User: The target is a GntR family transcriptional regulator from Clostridium.

Target sequence: MLRVDPRSSTPIYKQIEFRIKELILKGALKSGEKLPSVREMAVLLTINPNTISKAYGNLEREGIIETLRGKGTFITANYKGSVDEKKMEYIREVLKTIILEASYSGIDKEEFINIVKQIFSEIRSEKV

Starting binder sequence: MPETPEELWRRFRRRARPVARRLLRDYKRARRDGDEAALRRARRNIKIYRGFIDDPELHAIFNQ

Co-folded model of the target and the binder:
């Protein structure tokens, strides 16, 4: 059972980006921690180095990781980026679609909000 | 022609057990030898690997 879905229409490099972000949100990878090099990660996951490089490049452009010359690649300490207007609009449109689907399935506002809270809890706290 | 996502993850699944065993071996060696840098690296690699694989049997290998 893989956490990355080969049947997804999402490109492999985006799936890798998502998993790294998830590990950071869960606290499994901490601010300031050193990531494997592109080559090390490629070996670890058995994935083409160019795919890893693309994912790392995108994460670096987002300010989530940074490469320090001669020292390696690290999780950015205390990242506090601002959400630009286009990203916020995208988030809103996706959320609206999900809320409409939930409503047609009989999930009311209170229940939907509780689902969201549960998901945040699951991401932040992996008991056991 | 580039490898399809399905082909890539099929290869990953085939190699998952050997990779997990190597990660555990590296961890145990670093711990036995008291090599703190190697231990930090081994723990990190295991955390990353487990984040990409959701297989109870493979996760159980690391519960030693």
């Amino acid at each position: 059972m893989l956490r990355v879905d080969p049947r997804s229409s999402t490109p492999i490099y985006k799936q890798i980006e998502f998993r790294i972000k998830e590990l950071i949100l869960k606290g499994a990878l901490k601010s300031g921690e050193k990531l494997p090099s592109v080559r090390e990660m490629a070996v670890l996951l058995t994935i083409n180095p160019n795919t890893i490089s693309k994912a790392y490049g995108n994460l670096e452009r987002e300010g989530i990781i940074e490469t320090l010359r001669g020292k390696g690649t690290f999780i950015t300490a205390n990242y506090k980026g601002s959400v630009d207007e286009k990203k916020m609009e995208y988030i809103r449109e996706v959320l609206k679609t999900i809320i409409l689907e939930a409503s047609y399935s009989g999930i009311d506002k209170e229940e939907f909000i509780n689902i969201v809270k549960q998901i945040f809890s699951e991401i932040r706290s992996e008991k056991v | 022609m580039p490898e399809t996502p399905e082909e890539l993850w099929r290869r990953f699944r085939r190699r998952a057990r050997p990779v997990a065993r190597r990660l555990l071996r590296d961890y145990k060696r670093a711990r036995r030898d008291g090599d703190e840098a190697a231990l930090r690296r081994a723990r990190r690699n295991i955390k990353i690997y487990r984040g990409f694989i959701d297989d109870p049997e493979l996760h159980a290998i690391f519960n030693q």

Expert: The structures and binding effects here are all computed, not measured, and may be mistaken.

User: What does G to L at position 51 of the binder do?

Expert: G51, in helix 2, only grazes target R3, R19 and L23. The variant ranks higher and becomes the parent sequence. L51 packs against target L23 and hydrogen-bonds to R19 through its backbone. Leucine probably covers a hydrophobic patch that glycine leaves open.

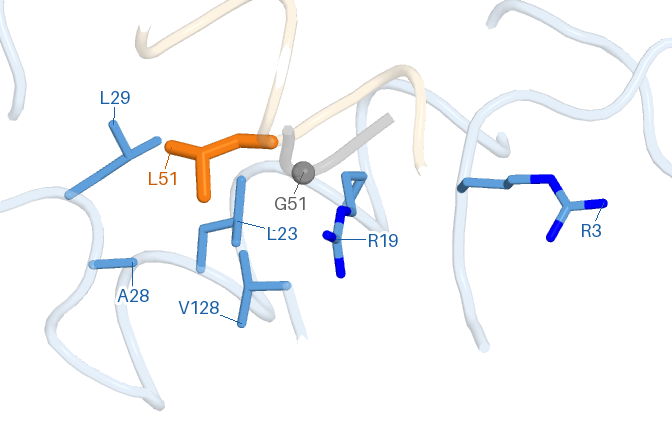
G to L at position 51 near target R19 and L23, with the old side chain gray, the new one orange and target residues blue. Each close-up shows one of several predicted models, with close polar atoms joined by dashes; the discussion ignores those that don't recur across predictions.

User: What about T to S at position 4 with F to Y at position 12?

Expert: T4 has no stable target contact, while F12, in helix 1, rests on target P6. Predicted binding is improved, and both mutations are kept. Y12 adds packing on target L45 and T46 and a hydrogen bond to the L45 backbone. S4 makes no lasting contact, so the tyrosine hydroxyl is the likelier cause, though it is not isolated.

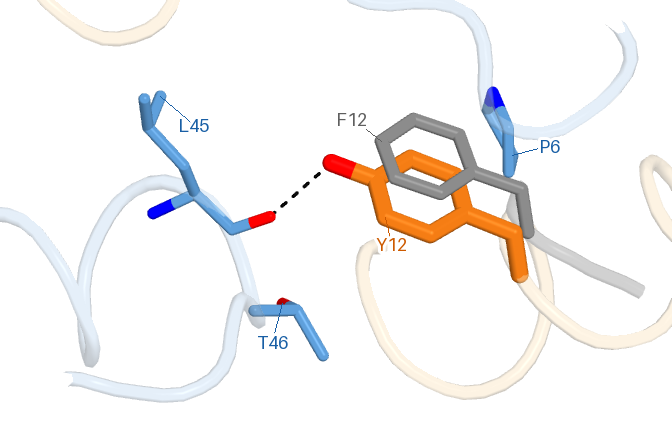
F to Y at position 12, with target P6, L45 and T46.

User: And F to R at position 52 with D to T at position 54?

Expert: F52 sits among target V4, R19, I20, L23, M41 and L45, and D54 forms a salt bridge with target R3. This variant ranks far lower, with no reliable bound structure. Placing a charge in a largely hydrophobic pocket while removing a salt bridge is probably costly.

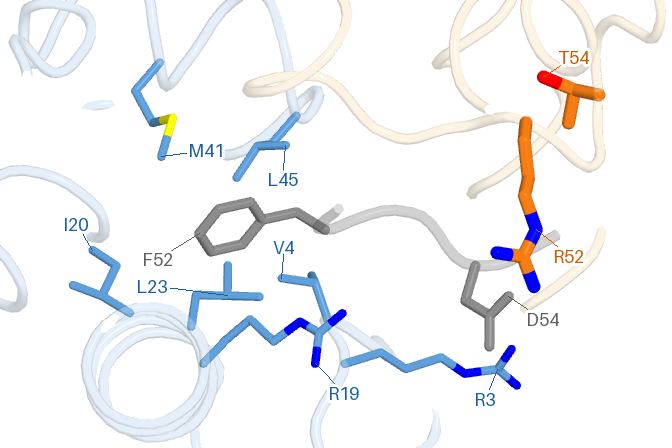
F to R at position 52 and D to T at position 54, overlaid on the parent's pose near target R3, I20 and M41.

User: How do R to P at position 41 and L to I at position 51 fare?

Expert: R41 brushes target E40, while L51 contacts target R19, L23 and V128. Predicted binding is greatly reduced, so the parent sequence stays. P41 has no steady contact, and I51 retains only L23. Proline may disturb helix 2, and isoleucine's branching may fit less well.

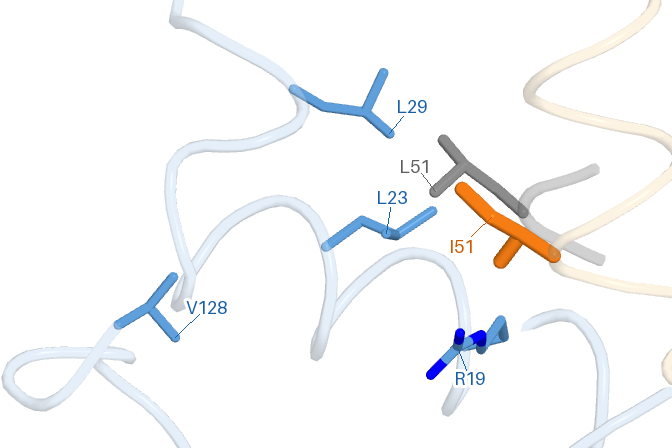
L to I at position 51, with target R19, L23 and V128.

User: Suppose we make N to H at position 45 and F to M at position 52?

Expert: N45 touches target L44, and F52 fills the pocket around target I20 and L45. The pair is predicted to stabilize the complex and is carried forward. H45 spans target P36, E40 and L44, while M52 packs against target I16, R19, I20 and L45. The ring's wider coverage or methionine's flexible fit could be responsible.

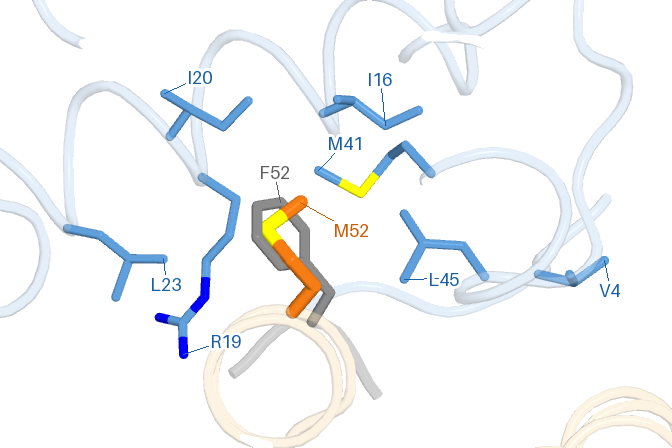
F to M at position 52, with target I16, R19, I20 and L45.

User: What happens with R to M at position 22 and I to D at position 48?

Expert: R22 hardly reaches target V43, whereas I48 nestles against target P36, M41 and L44. The variant ranks much worse and has no dependable pose. Burying aspartate against those nonpolar side chains is the likely problem.

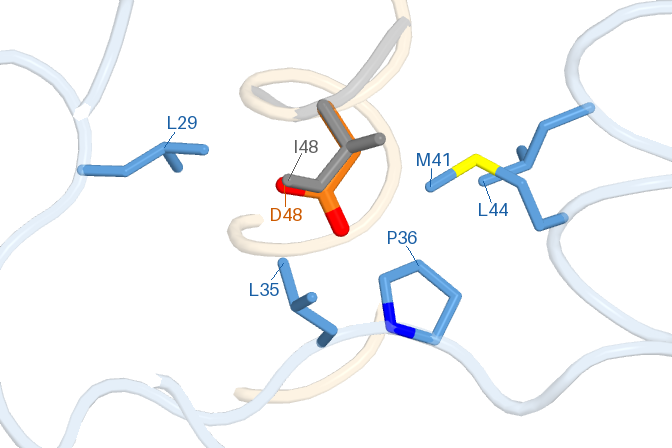
I to D at position 48, overlaid on the parent's pose near target P36, M41 and L44.

User: Consider P to R at position 5, A to Y at position 16, I to L at position 48 and L to P at position 51.

Expert: P5 touches target R7, and A16 grazes target T46. I48 lies on target P36, M41 and L44, and L51 on target L23, A28 and L29. Predicted binding is sharply reduced, and no convincing complex emerges. Proline within helix 2 is a plausible culprit, but any of these mutations could contribute.

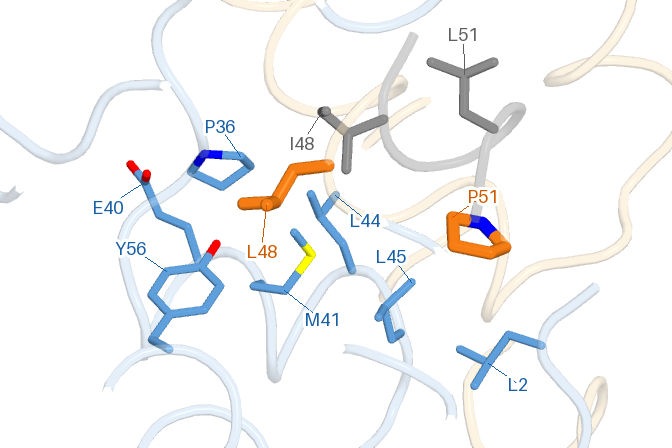
I to L at position 48 and L to P at position 51, overlaid on the parent's pose near target P36, M41 and L44.

User: What about P to R at position 5, V to I at position 19, R to G at position 22 and K to A at position 47?

Expert: P5 meets target R7, V19 meets target L44, and R22 skims target V43. K47 bonds to the target's A28 backbone and pairs with E33. The combination ranks far lower. I19 keeps its contact, but R5 and G22 make no stable ones, and A47 only grazes target V128. Losing lysine's polar bonds may hurt, as may glycine's helix-weakening flexibility.

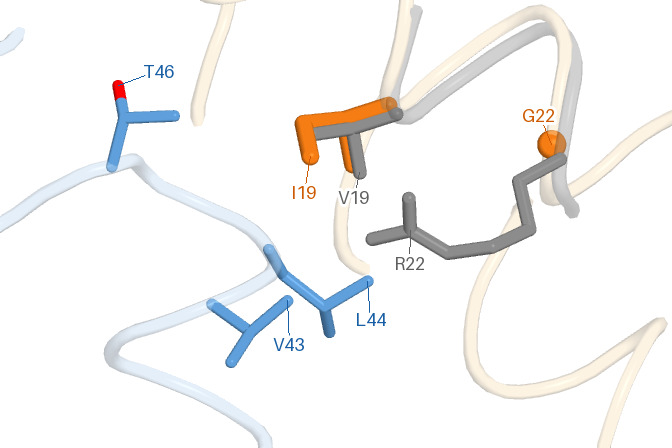
V to I at position 19 and R to G at position 22, with target V43, L44 and T46.

User: And V to F at position 19 alone?

Expert: V19 packs against target L44. This variant is predicted to bind much worse. F19 lies on target V43 and T46 instead, and binder L23 also loses target L44. The ring is probably too bulky for valine's place.

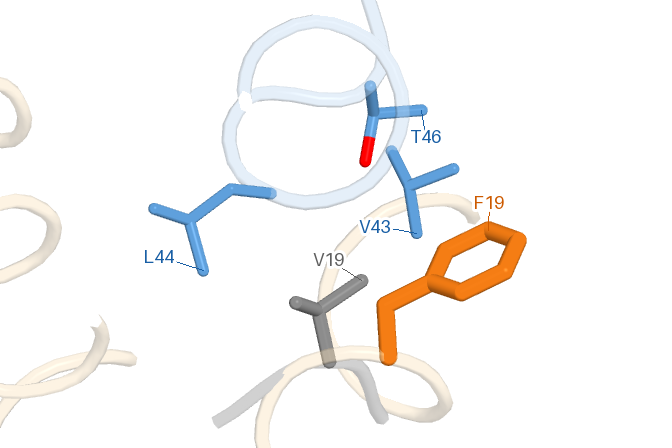
V to F at position 19, with target V43, L44 and T46.

User: Take E to K at position 3, R to K at position 15, A to E at position 16 and L to S at position 23.

Expert: E3 has no steady contact, R15 and, lightly, A16 touch target T46, and L23 covers target L44. The variant ranks far worse, without a trustworthy pose. Making positions 16 and 23 polar may spoil the hydrophobic face of helix 1.

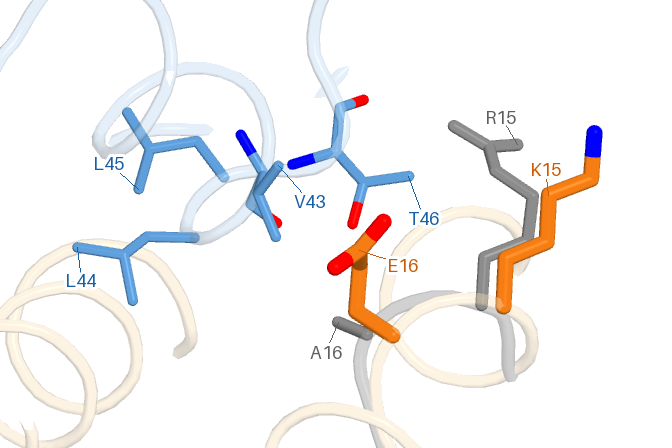
R to K at position 15 and A to E at position 16, overlaid on the parent's pose near target L44, L45 and T46.

User: What do Y to R at position 12 and K to R at position 47 do?

Expert: Y12 hydrogen-bonds to the target's L45 backbone, and K47 engages target A28 and E33. Together the mutations are predicted to destabilize the complex greatly. R47 preserves lysine's bonds, while R12 packs on target L45 and T46 but bonds to the target's L2 backbone instead. That points to the loss of tyrosine, without proving it.

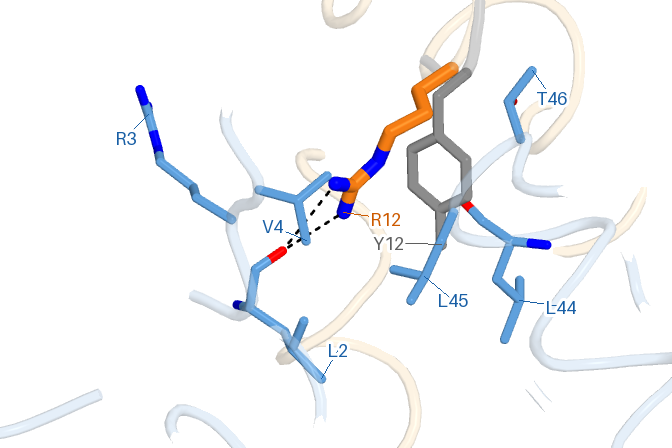
Y to R at position 12, with the old binder overlaid on the new pose near target L2, L45 and T46.

User: How about L to I at position 51 with I to H at position 53?

Expert: L51 covers target L23, A28 and L29, and I53, in a loop, touches target L45. The result ranks much lower. H53 gains a hydrogen bond to the target's L44 backbone, but I51 loses target A28, and binder M52 loses target I16 and I20. Looser pocket packing may outweigh the new bond.

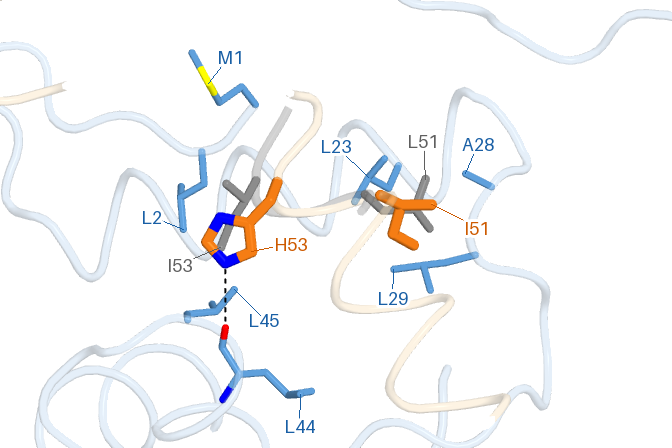
L to I at position 51 and I to H at position 53, with target L23, L29, L44 and L45.

User: And P to K at position 5 with I to Q at position 48?

Expert: P5 rests on target R7, and I48 on target P36, M41 and L44. Predicted binding is heavily reduced, with no reliable placement of the binder. Glutamine is neutral, so polarity alone may be unwelcome at 48, although K5 could share the blame.

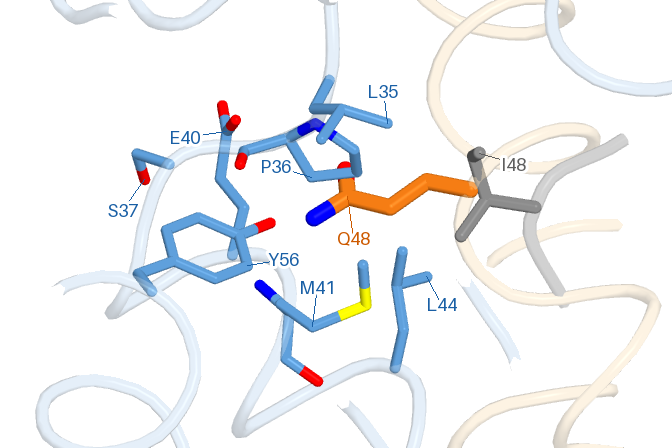
I to Q at position 48, overlaid on the parent's pose near target P36, M41 and L44.

User: What of P to K at position 5, A to G at position 16, R to K at position 41 and L to H at position 51?

Expert: P5 touches target R7, A16 and R41 skim target T46 and E40 respectively, and L51 covers target L23, A28 and L29. This set ranks far worse. K5 bonds to the target's R7 backbone, K41 pairs with E40 and G16 still grazes T46, but H51 leaves A28 and L29. The polar gains may not repay lost hydrophobic packing and a more flexible helix.

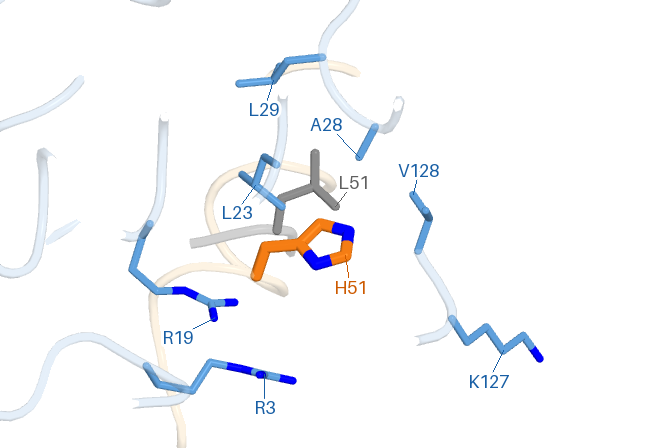
L to H at position 51, with target L23, A28, L29 and V128.

User: What does W to Q at position 9 do?

Expert: W9 leans on target R3. Predicted binding is essentially unchanged, and the parent sequence is retained. Q9 touches target M1 instead, suggesting that the large ring is dispensable.

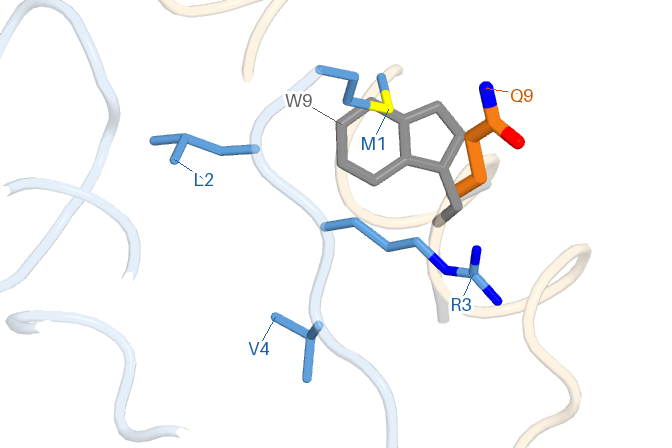
W to Q at position 9, with target M1 and R3.

User: And R to E at position 21?

Expert: R21 makes no lasting target contact. The variant ranks about the same and is not adopted. E21 makes none either, which probably explains why reversing the charge matters little.

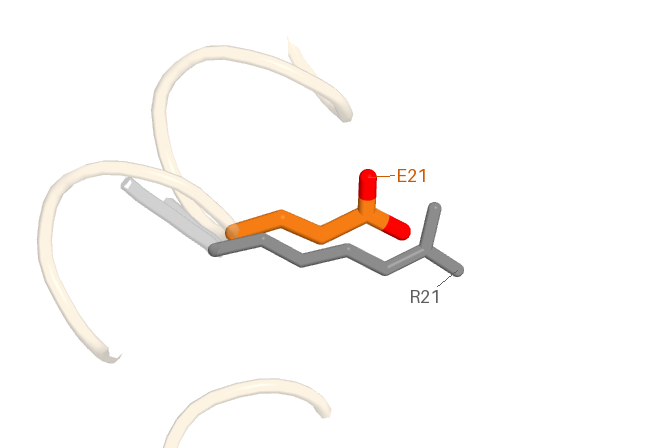
R to E at position 21, with no target residue close enough to draw.

User: Consider E to L at position 3, W to Q at position 9, A to L at position 16 and Y to F at position 49.

Expert: E3 lacks a stable contact, W9 touches target R3, and A16 and Y49 just reach target T46 and L44 respectively. This variant is predicted to bind better and becomes the parent sequence. L3's backbone bonds to target R7, Q9 bonds to the target's L2 and V4 backbone, and L16 packs against target L45. F49 still only grazes L44. Since glutamine alone makes little difference, the gain probably needs its companions, perhaps L16's added packing.

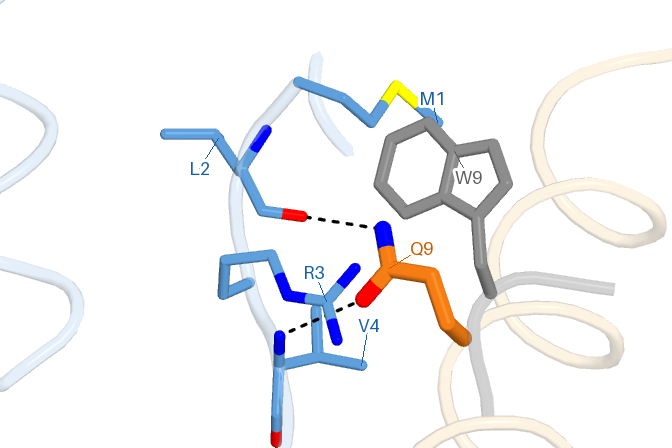
W to Q at position 9, with target L2 and V4.

User: What about Q to Y at position 9, Y to F at position 12, R to E at position 44 and D to R at position 54?

Expert: Q9 bonds to target L2 and V4, while Y12 bonds to target L45 amid broad packing. R44 lies against the like-charged target K34, and D54 brushes target M1. The variant ranks lower and is not kept. Y9 packs on target P6 and R7, and F12 on P6 alone. E44 approaches like-charged target E33, and R54 pairs with target E126 but nears R19. Lost hydrogen bonds and new repulsions may both contribute.

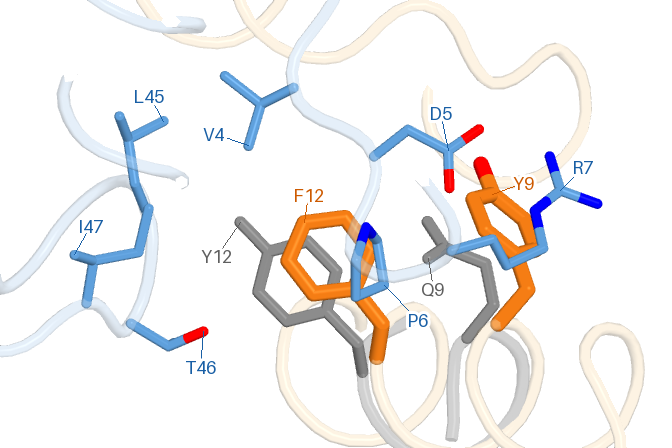
Y to F at position 12 and Q to Y at position 9, with target V4, P6, R7 and L45.

User: Which design is best overall?

Expert: The parent sequence carrying L3, S4, Q9, Y12, L16, H45, F49, L51 and M52 ranks far higher than the start, with a confidently predicted interface.

Its sequence: MPLSPEELQRRYRRRLRPVARRLLRDYKRARRDGDEAALRRARRHIKIFRLMIDDPELHAIFNQ

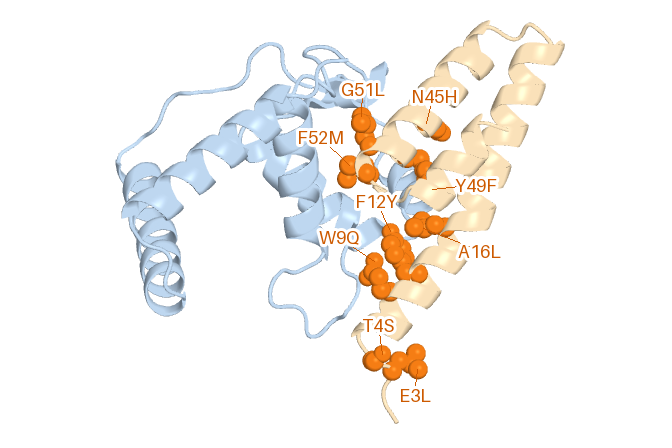
The final complex, with the target pale blue, the binder pale orange and side chains that differ from the start as orange spheres.

User: What does this target want from a binder?

Expert: The predictions favor a hydrophobic center on helix 2: isoleucine at 48 against target P36, M41 and L44, leucine at 51 against target L23, A28 and L29, and a nonpolar residue such as methionine at 52 in the I16, I20 and L45 pocket. On helix 1, they favor compact valine at 19 and leucines at 16 and 23, covering target L44 and L45.

Around that center, they favor tyrosine at 12 bonding to the target's L45 backbone, histidine at 45 over target P36 and E40, and a positive side chain at 47 for target E33. Binder positions 9 and 21 appear more tolerant.

They argue against polar or charged residues in the center, proline in helix 2, glycine in helix 1 and a bulky ring at 19. Only leucine at 51 and the penalty for phenylalanine at 19 are effects isolated by single mutations, so the other preferences are less certain.